The binder covers a surface on an HNH nuclease domain-containing protein from a Puniceicoccaceae bacterium, where short stretches of helix and loop present basic side chains, polar groups and exposed hydrophobic residues. It is a 65-residue minibinder that meets this surface with a loop, a helix and its strands. Every structure described here, and every gain, loss or lack of change, is a computational estimate rather than a measurement.

Target sequence: MSELKRFPIKYIRDYIKKDYKLRDKCYICGSEKNLELHHLFSISQLFNEWCIKNKVIEIDTVEKITSLREKFAIDCKHSLDHHNLFTLCKAHHQRLHTIYGQRYSNHLAPKIKNWLDIQKEKHGK

Starting binder: QRYYYDNLTEEELEDLVEEKFLKHFGDEYALQMLIFKGNSYTLIYRDKDGNRRTMSIEDFFRYYQ

Structure prediction before any mutation:
Amino acid sequence: MSELKRFPIKYIRDYIKKDYKLRDKCYICGSEKNLELHHLFSISQLFNEWCIKNKVIEIDTVEKITSLREKFAIDCKHSLDHHNLFTLCKAHHQRLHTIYGQRYSNHLAPKIKNWLDIQKEKHGK
Amino acid sequence: QRYYYDNLTEEELEDLVEEKFLKHFGDEYALQMLIFKGNSYTLIYRDKDGNRRTMSIEDFFRYYQ
């Protein structure tokens, strides 16, 4: 068995984010520059809640985290899905975090989605 | 109380916690989880004897700068 070299959440983020892709423009304003990906749901909050629910007590090997992250991705697919990813220019991404905080609780996700849609409408027709 | 880590992203906070944990506890301890609940974080780790320990992030940054 191989011991972990990194904080376990980093193995989770690497696995989950490997298939994430930026869109070609900001969801809010259509800018094509300085694009960042926003996860509506925090991966770490999802993983921590999943670990509690699944009674995961210790993560001490690479083999264990590799198995856990595969199951986590399947079980939380709906929250991790591409419909909960938004491409934002740096300016709008920073504004989102100024309003809601750098590390908001996942229960705010519906409110933040509504804010994103309102901002998009303001820049549209 | 306001702390300098309040402005960090989740990933930046995790990187900082990992950095300071390794610096002050070394390889014989194992950082396990950083749990967000009630607008605060709790570190879960294993000490060198294998015992599960917890510490608030406020205490962690206060004592292990």

Mutations always refer to the binder. Each variant is built on and compared with the baseline, the best design up to that point.

What does L8W's larger ring do alongside changes in the strands, in L8→W + I35→T + Y41→Q?

Result: The combination is predicted to weaken binding. Binder position 8 keeps its backbone hydrogen bond to target R103, but Q41 only grazes that arginine, which Y41 both hydrogen-bonded and lay against. Binder D6 also loses its backbone bond there. A looser hold on R103 may be the cause, though no mutation is isolated.

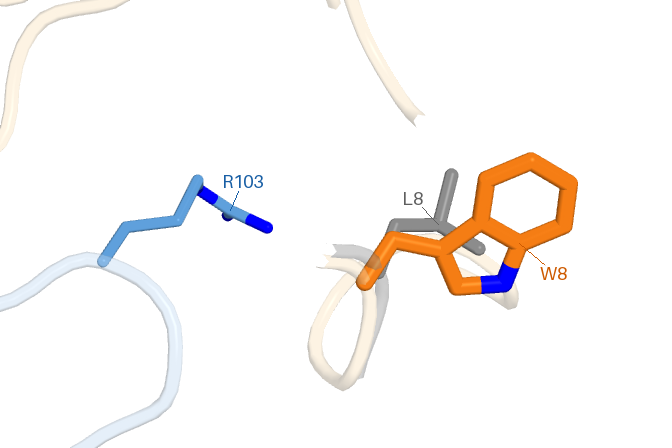
L8→W beside target R103, with the old side chain in gray, the new one in orange and target residues in blue. These views use one predicted model apiece and draw its polar contacts as dashes; the description keeps to bonds found in a majority of the models.

How does E14→V + L31→F + F36→Y, spanning the first helix and first strand, fare?

Result: Predicted affinity falls sharply. Valine cannot make E14's salt bridge to target R13 and no longer touches target F7. Binder F31 also leaves F7, turning to target I57, E58 and I59, while Y36 keeps its neighbors. Hydrogen bonds from binder Q32 and Y41 disappear too, so the damage may have several sources.

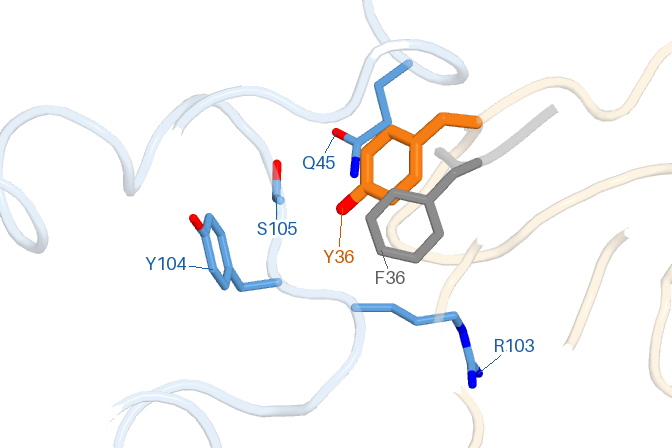
F36→Y with target Q45, R103, Y104 and S105.

What happens with T9→S, in the loop before the helix?

Result: It is predicted to be neutral. Either side chain only brushes target Q102 and R103, so threonine's methyl group probably contributes little.

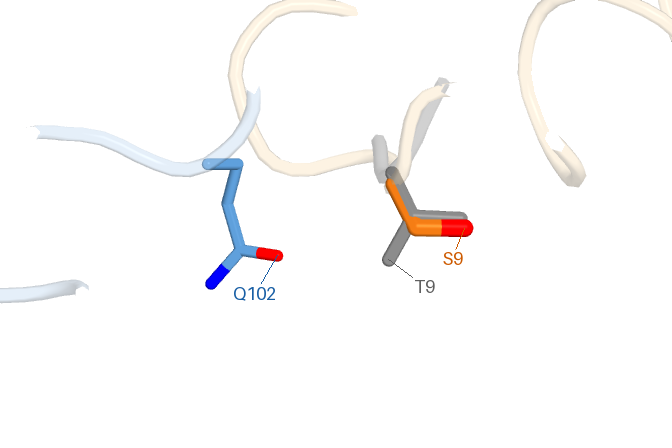
T9→S beside target Q102.

And N7→H, in the same loop?

Result: Predicted affinity holds steady. Histidine, like asparagine, makes only glancing contact with target Q102. Binder D6 loses its backbone bond to target R103 at no evident cost.

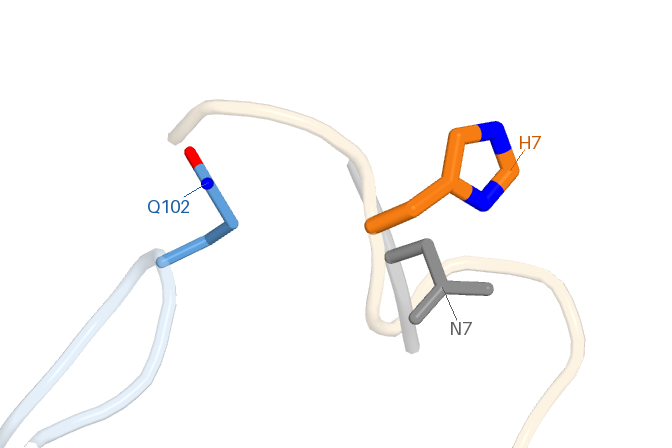
N7→H beside target Q102.

What comes of putting a ring on the helix with E11→Y?

Result: This mutation is predicted to be deleterious. Binder E11 forms salt bridges with target R13 and K17, and tyrosine replaces them with hydrogen bonds. An uncharged hydroxyl appears to be a poorer partner than a carboxylate for this positive patch.

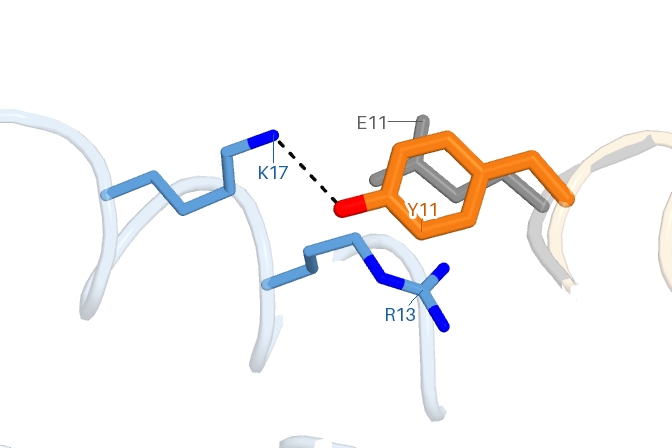
E11→Y with target R13 and K17.

How does E18→A, farther along the helix, compare?

Result: The change is predicted to be tolerated. Alanine gives up a salt bridge to target K10 and a hydrogen bond to the backbone of target F7, but still touches F7. Binder E14 gains a hydrogen bond to target S44, which may compensate. Evidently some salt bridges are expendable.

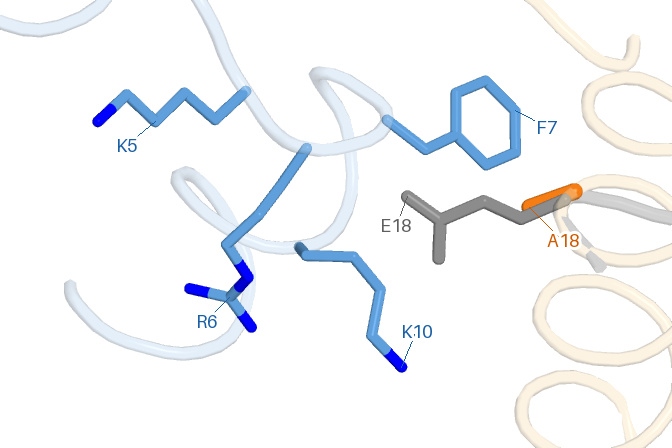
E18→A with target K5, R6, F7 and K10.

What does a negative charge do in the loop, with N7→D?

Result: Binding is predicted to stay about the same. Aspartate merely skims target Q102 and forms no salt bridge with nearby R103, suggesting that position 7 is peripheral.

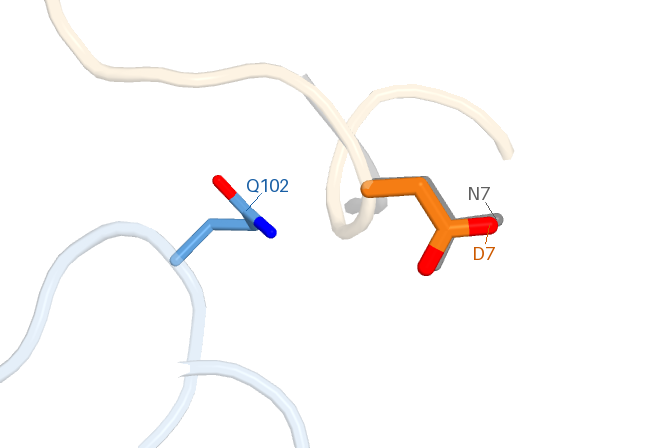
N7→D beside target Q102.

What is the effect of I35→W in the first strand?

Result: The larger residue is predicted to be neutral. Isoleucine hardly reaches target N48, whereas tryptophan rests against both N48 and I52. The contacts do not explain why the extra coverage brings no gain.

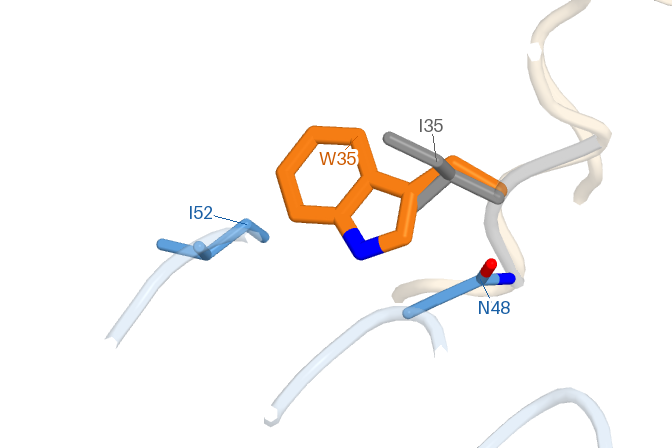
I35→W with target N48 and I52.

What follows from T9→S + M33→F + R52→Y, which adds rings to the first and third strands?

Result: Together they are predicted to strengthen binding, and this variant becomes the baseline. Binder F33 keeps methionine's contact with target C51 and extends to I59, a hydrophobic surface suited to an aromatic ring. Y52 lies against target E58, where arginine had no lasting contact. Since T9→S alone was neutral, the rings are the likelier contributors, but their effects cannot be separated.

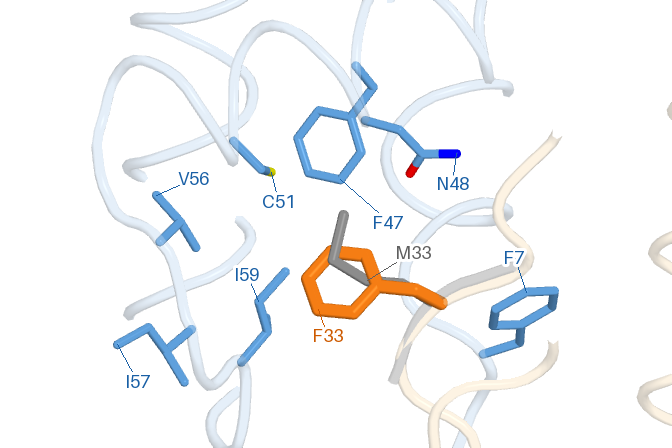
M33→F among target F7, F47, N48, C51, V56, I57 and I59.

What does removing a helix charge with E12→Q do?

Result: Predicted affinity is essentially unchanged. Neither side chain makes sustained contact with the target, which probably leaves this position free to vary.

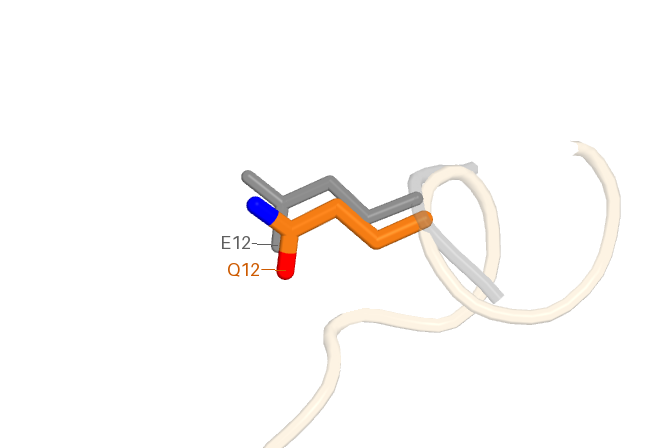
E12→Q, with no target residue close enough to be drawn.

How do loop and helix respond to D6→Y + L8→A + E18→Y?

Result: The set is predicted to be damaging. Binder position 6 loses its backbone bond to target R103, while A8 keeps its own. Y18 lies against target R6 and F7 without glutamate's polar bonds, and binder D15 loses its salt bridge to target R13. The losses at positions 6 and 18 were each tolerated earlier, so their accumulation or the new side chains may be responsible.

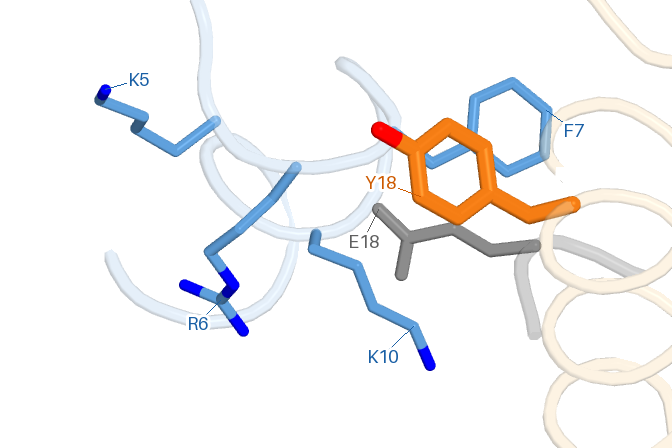
E18→Y with target K5, R6, F7 and K10.

What about Y41→E, in the second strand?

Result: Predicted affinity rises, and the mutation joins the baseline. Tyrosine's hydrogen bond and packing with target R103 give way to a salt bridge, and binder F36 gains a backbone hydrogen bond to target N48. Charge pairing is the likely benefit, consistent with the similarly sized but uncharged Q41 scarcely engaging the arginine.

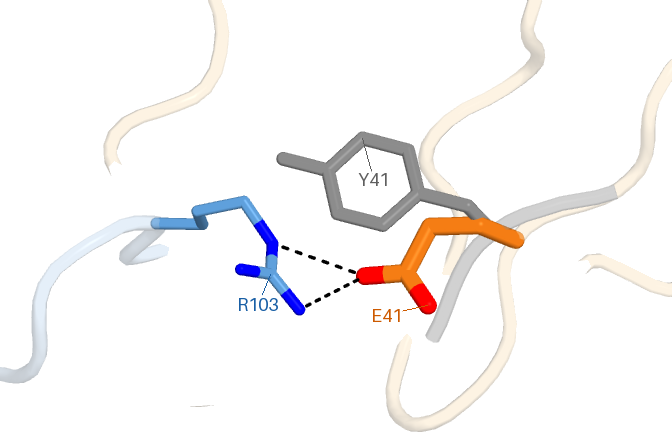
Y41→E beside target R103.

Where does D6→I + D15→N + F36→Y leave the design?

Result: The combination is predicted to be tolerated, and the baseline stays. Binder I6 preserves the backbone bond to target R103. N15 trades salt bridges with target K10 and R13 for a hydrogen bond to K10, while binder E10 picks up a salt bridge to R13. Y36 keeps phenylalanine's contacts and adds target Q45, so gains and losses may cancel.

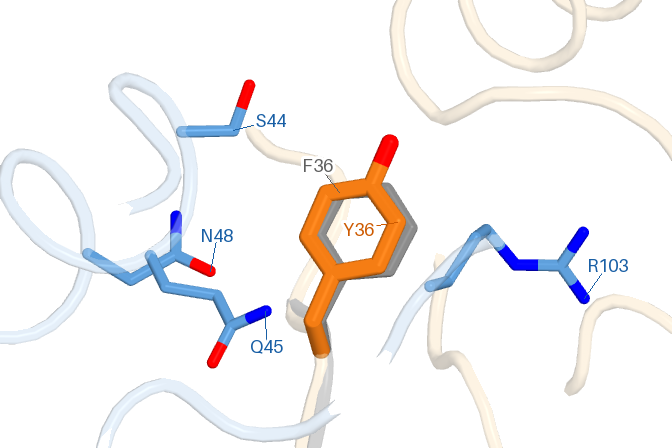
F36→Y with target S44, Q45, N48 and R103.

What happens when L13→D adds an acid to the helix?

Result: It is predicted to weaken binding greatly. Aspartate forms a salt bridge with target R103, but leucine's packing against that residue is gone, as are the backbone bonds to it from binder Y5 and L8. Leucine probably seats the arginine against the loop, a role that an opposite charge cannot fill.

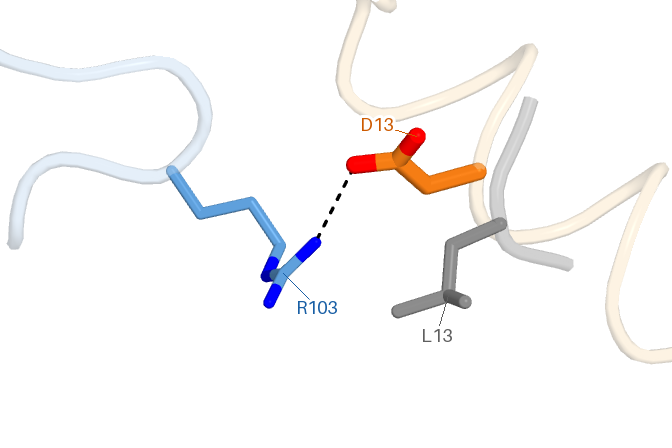
L13→D beside target R103.

How does E10→A + Q32→M + F36→L perform?

Result: Predicted affinity falls. Alanine loses E10's hydrogen bonds to target S42 and Q45. Binder M32 touches target I59 but no longer bonds to its backbone, and L36 only skims the surface that F36 covered. New salt bridges from binder R46 to target E58 and D60 apparently cannot offset these combined losses.

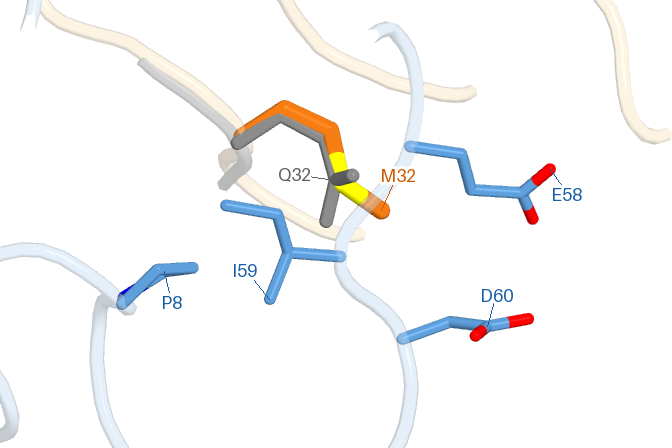
Q32→M with target P8, E58, I59 and D60.

What is the outcome of E18→D + L31→I + R46→F?

Result: The set is predicted to be strongly deleterious, and the binder shifts on the target. The shorter D18 pairs with target R6 instead of K10. Binder I31 moves from target F7 to I59, and F46 settles against target I57 and I59. Binder E14 also loses F7. Uncovering F7 may matter, though the shift makes it hard to blame any one mutation.

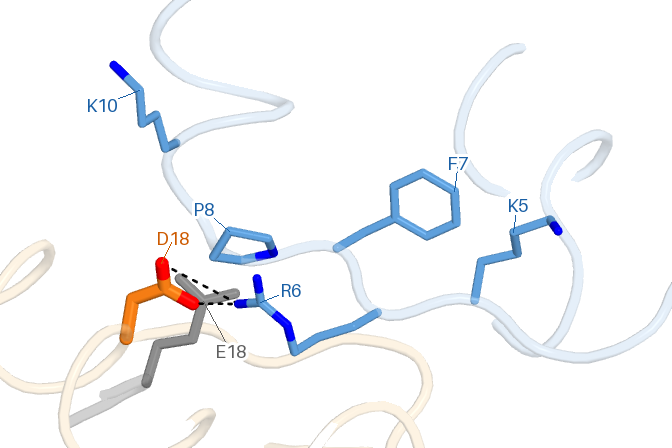
E18→D with target K5, R6, F7, P8 and K10.

What does a positive charge do in the loop, with L8→K?

Result: It is predicted to be neutral. Position 8 bonds to target R103 through its backbone, which lysine supplies as well as leucine does.

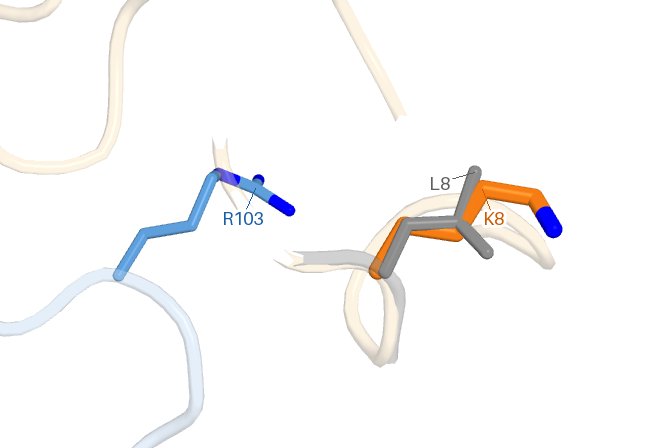
L8→K beside target R103.

The best design overall carries T9→S + M33→F + Y41→E + R52→Y. It is predicted to bind better than the start, and its interface is modelled with confidence.

Final binder: QRYYYDNLSEEELEDLVEEKFLKHFGDEYALQFLIFKGNSETLIYRDKDGNYRTMSIEDFFRYYQ

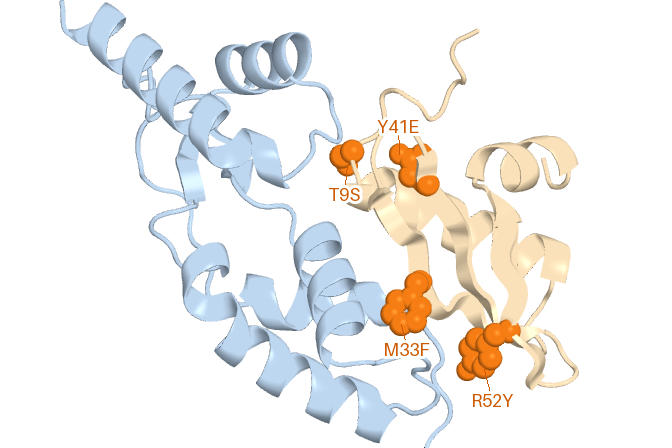
The final complex, with the target in pale blue, the binder in pale orange and side chains that differ from the start as orange spheres.

What does this target want from a binder? The predictions favor surrounding target R103 with backbone hydrogen bonds from binder positions 5, 6 and 8, a hydrophobic leucine at 13 and a glutamate at 41. They favor an acid at 11, facing target R13 and K17, and, as a pair, aromatic rings at 33 and 52 over the region of target C51, E58 and I59. Evidence from combined mutations also supports keeping E14 and L31 against target F7, E10 and Q32 as hydrogen-bond partners, and a ring at 36.

Binder positions 7, 8, 9, 12 and 35 accept the single substitutions tried, as 18 accepts alanine, but with no predicted gain. The changes to avoid are an acid in place of L13, tyrosine in place of E11, and combinations that pull the binder off target F7 or strip its hydrogen bonds to target S42, Q45 and I59.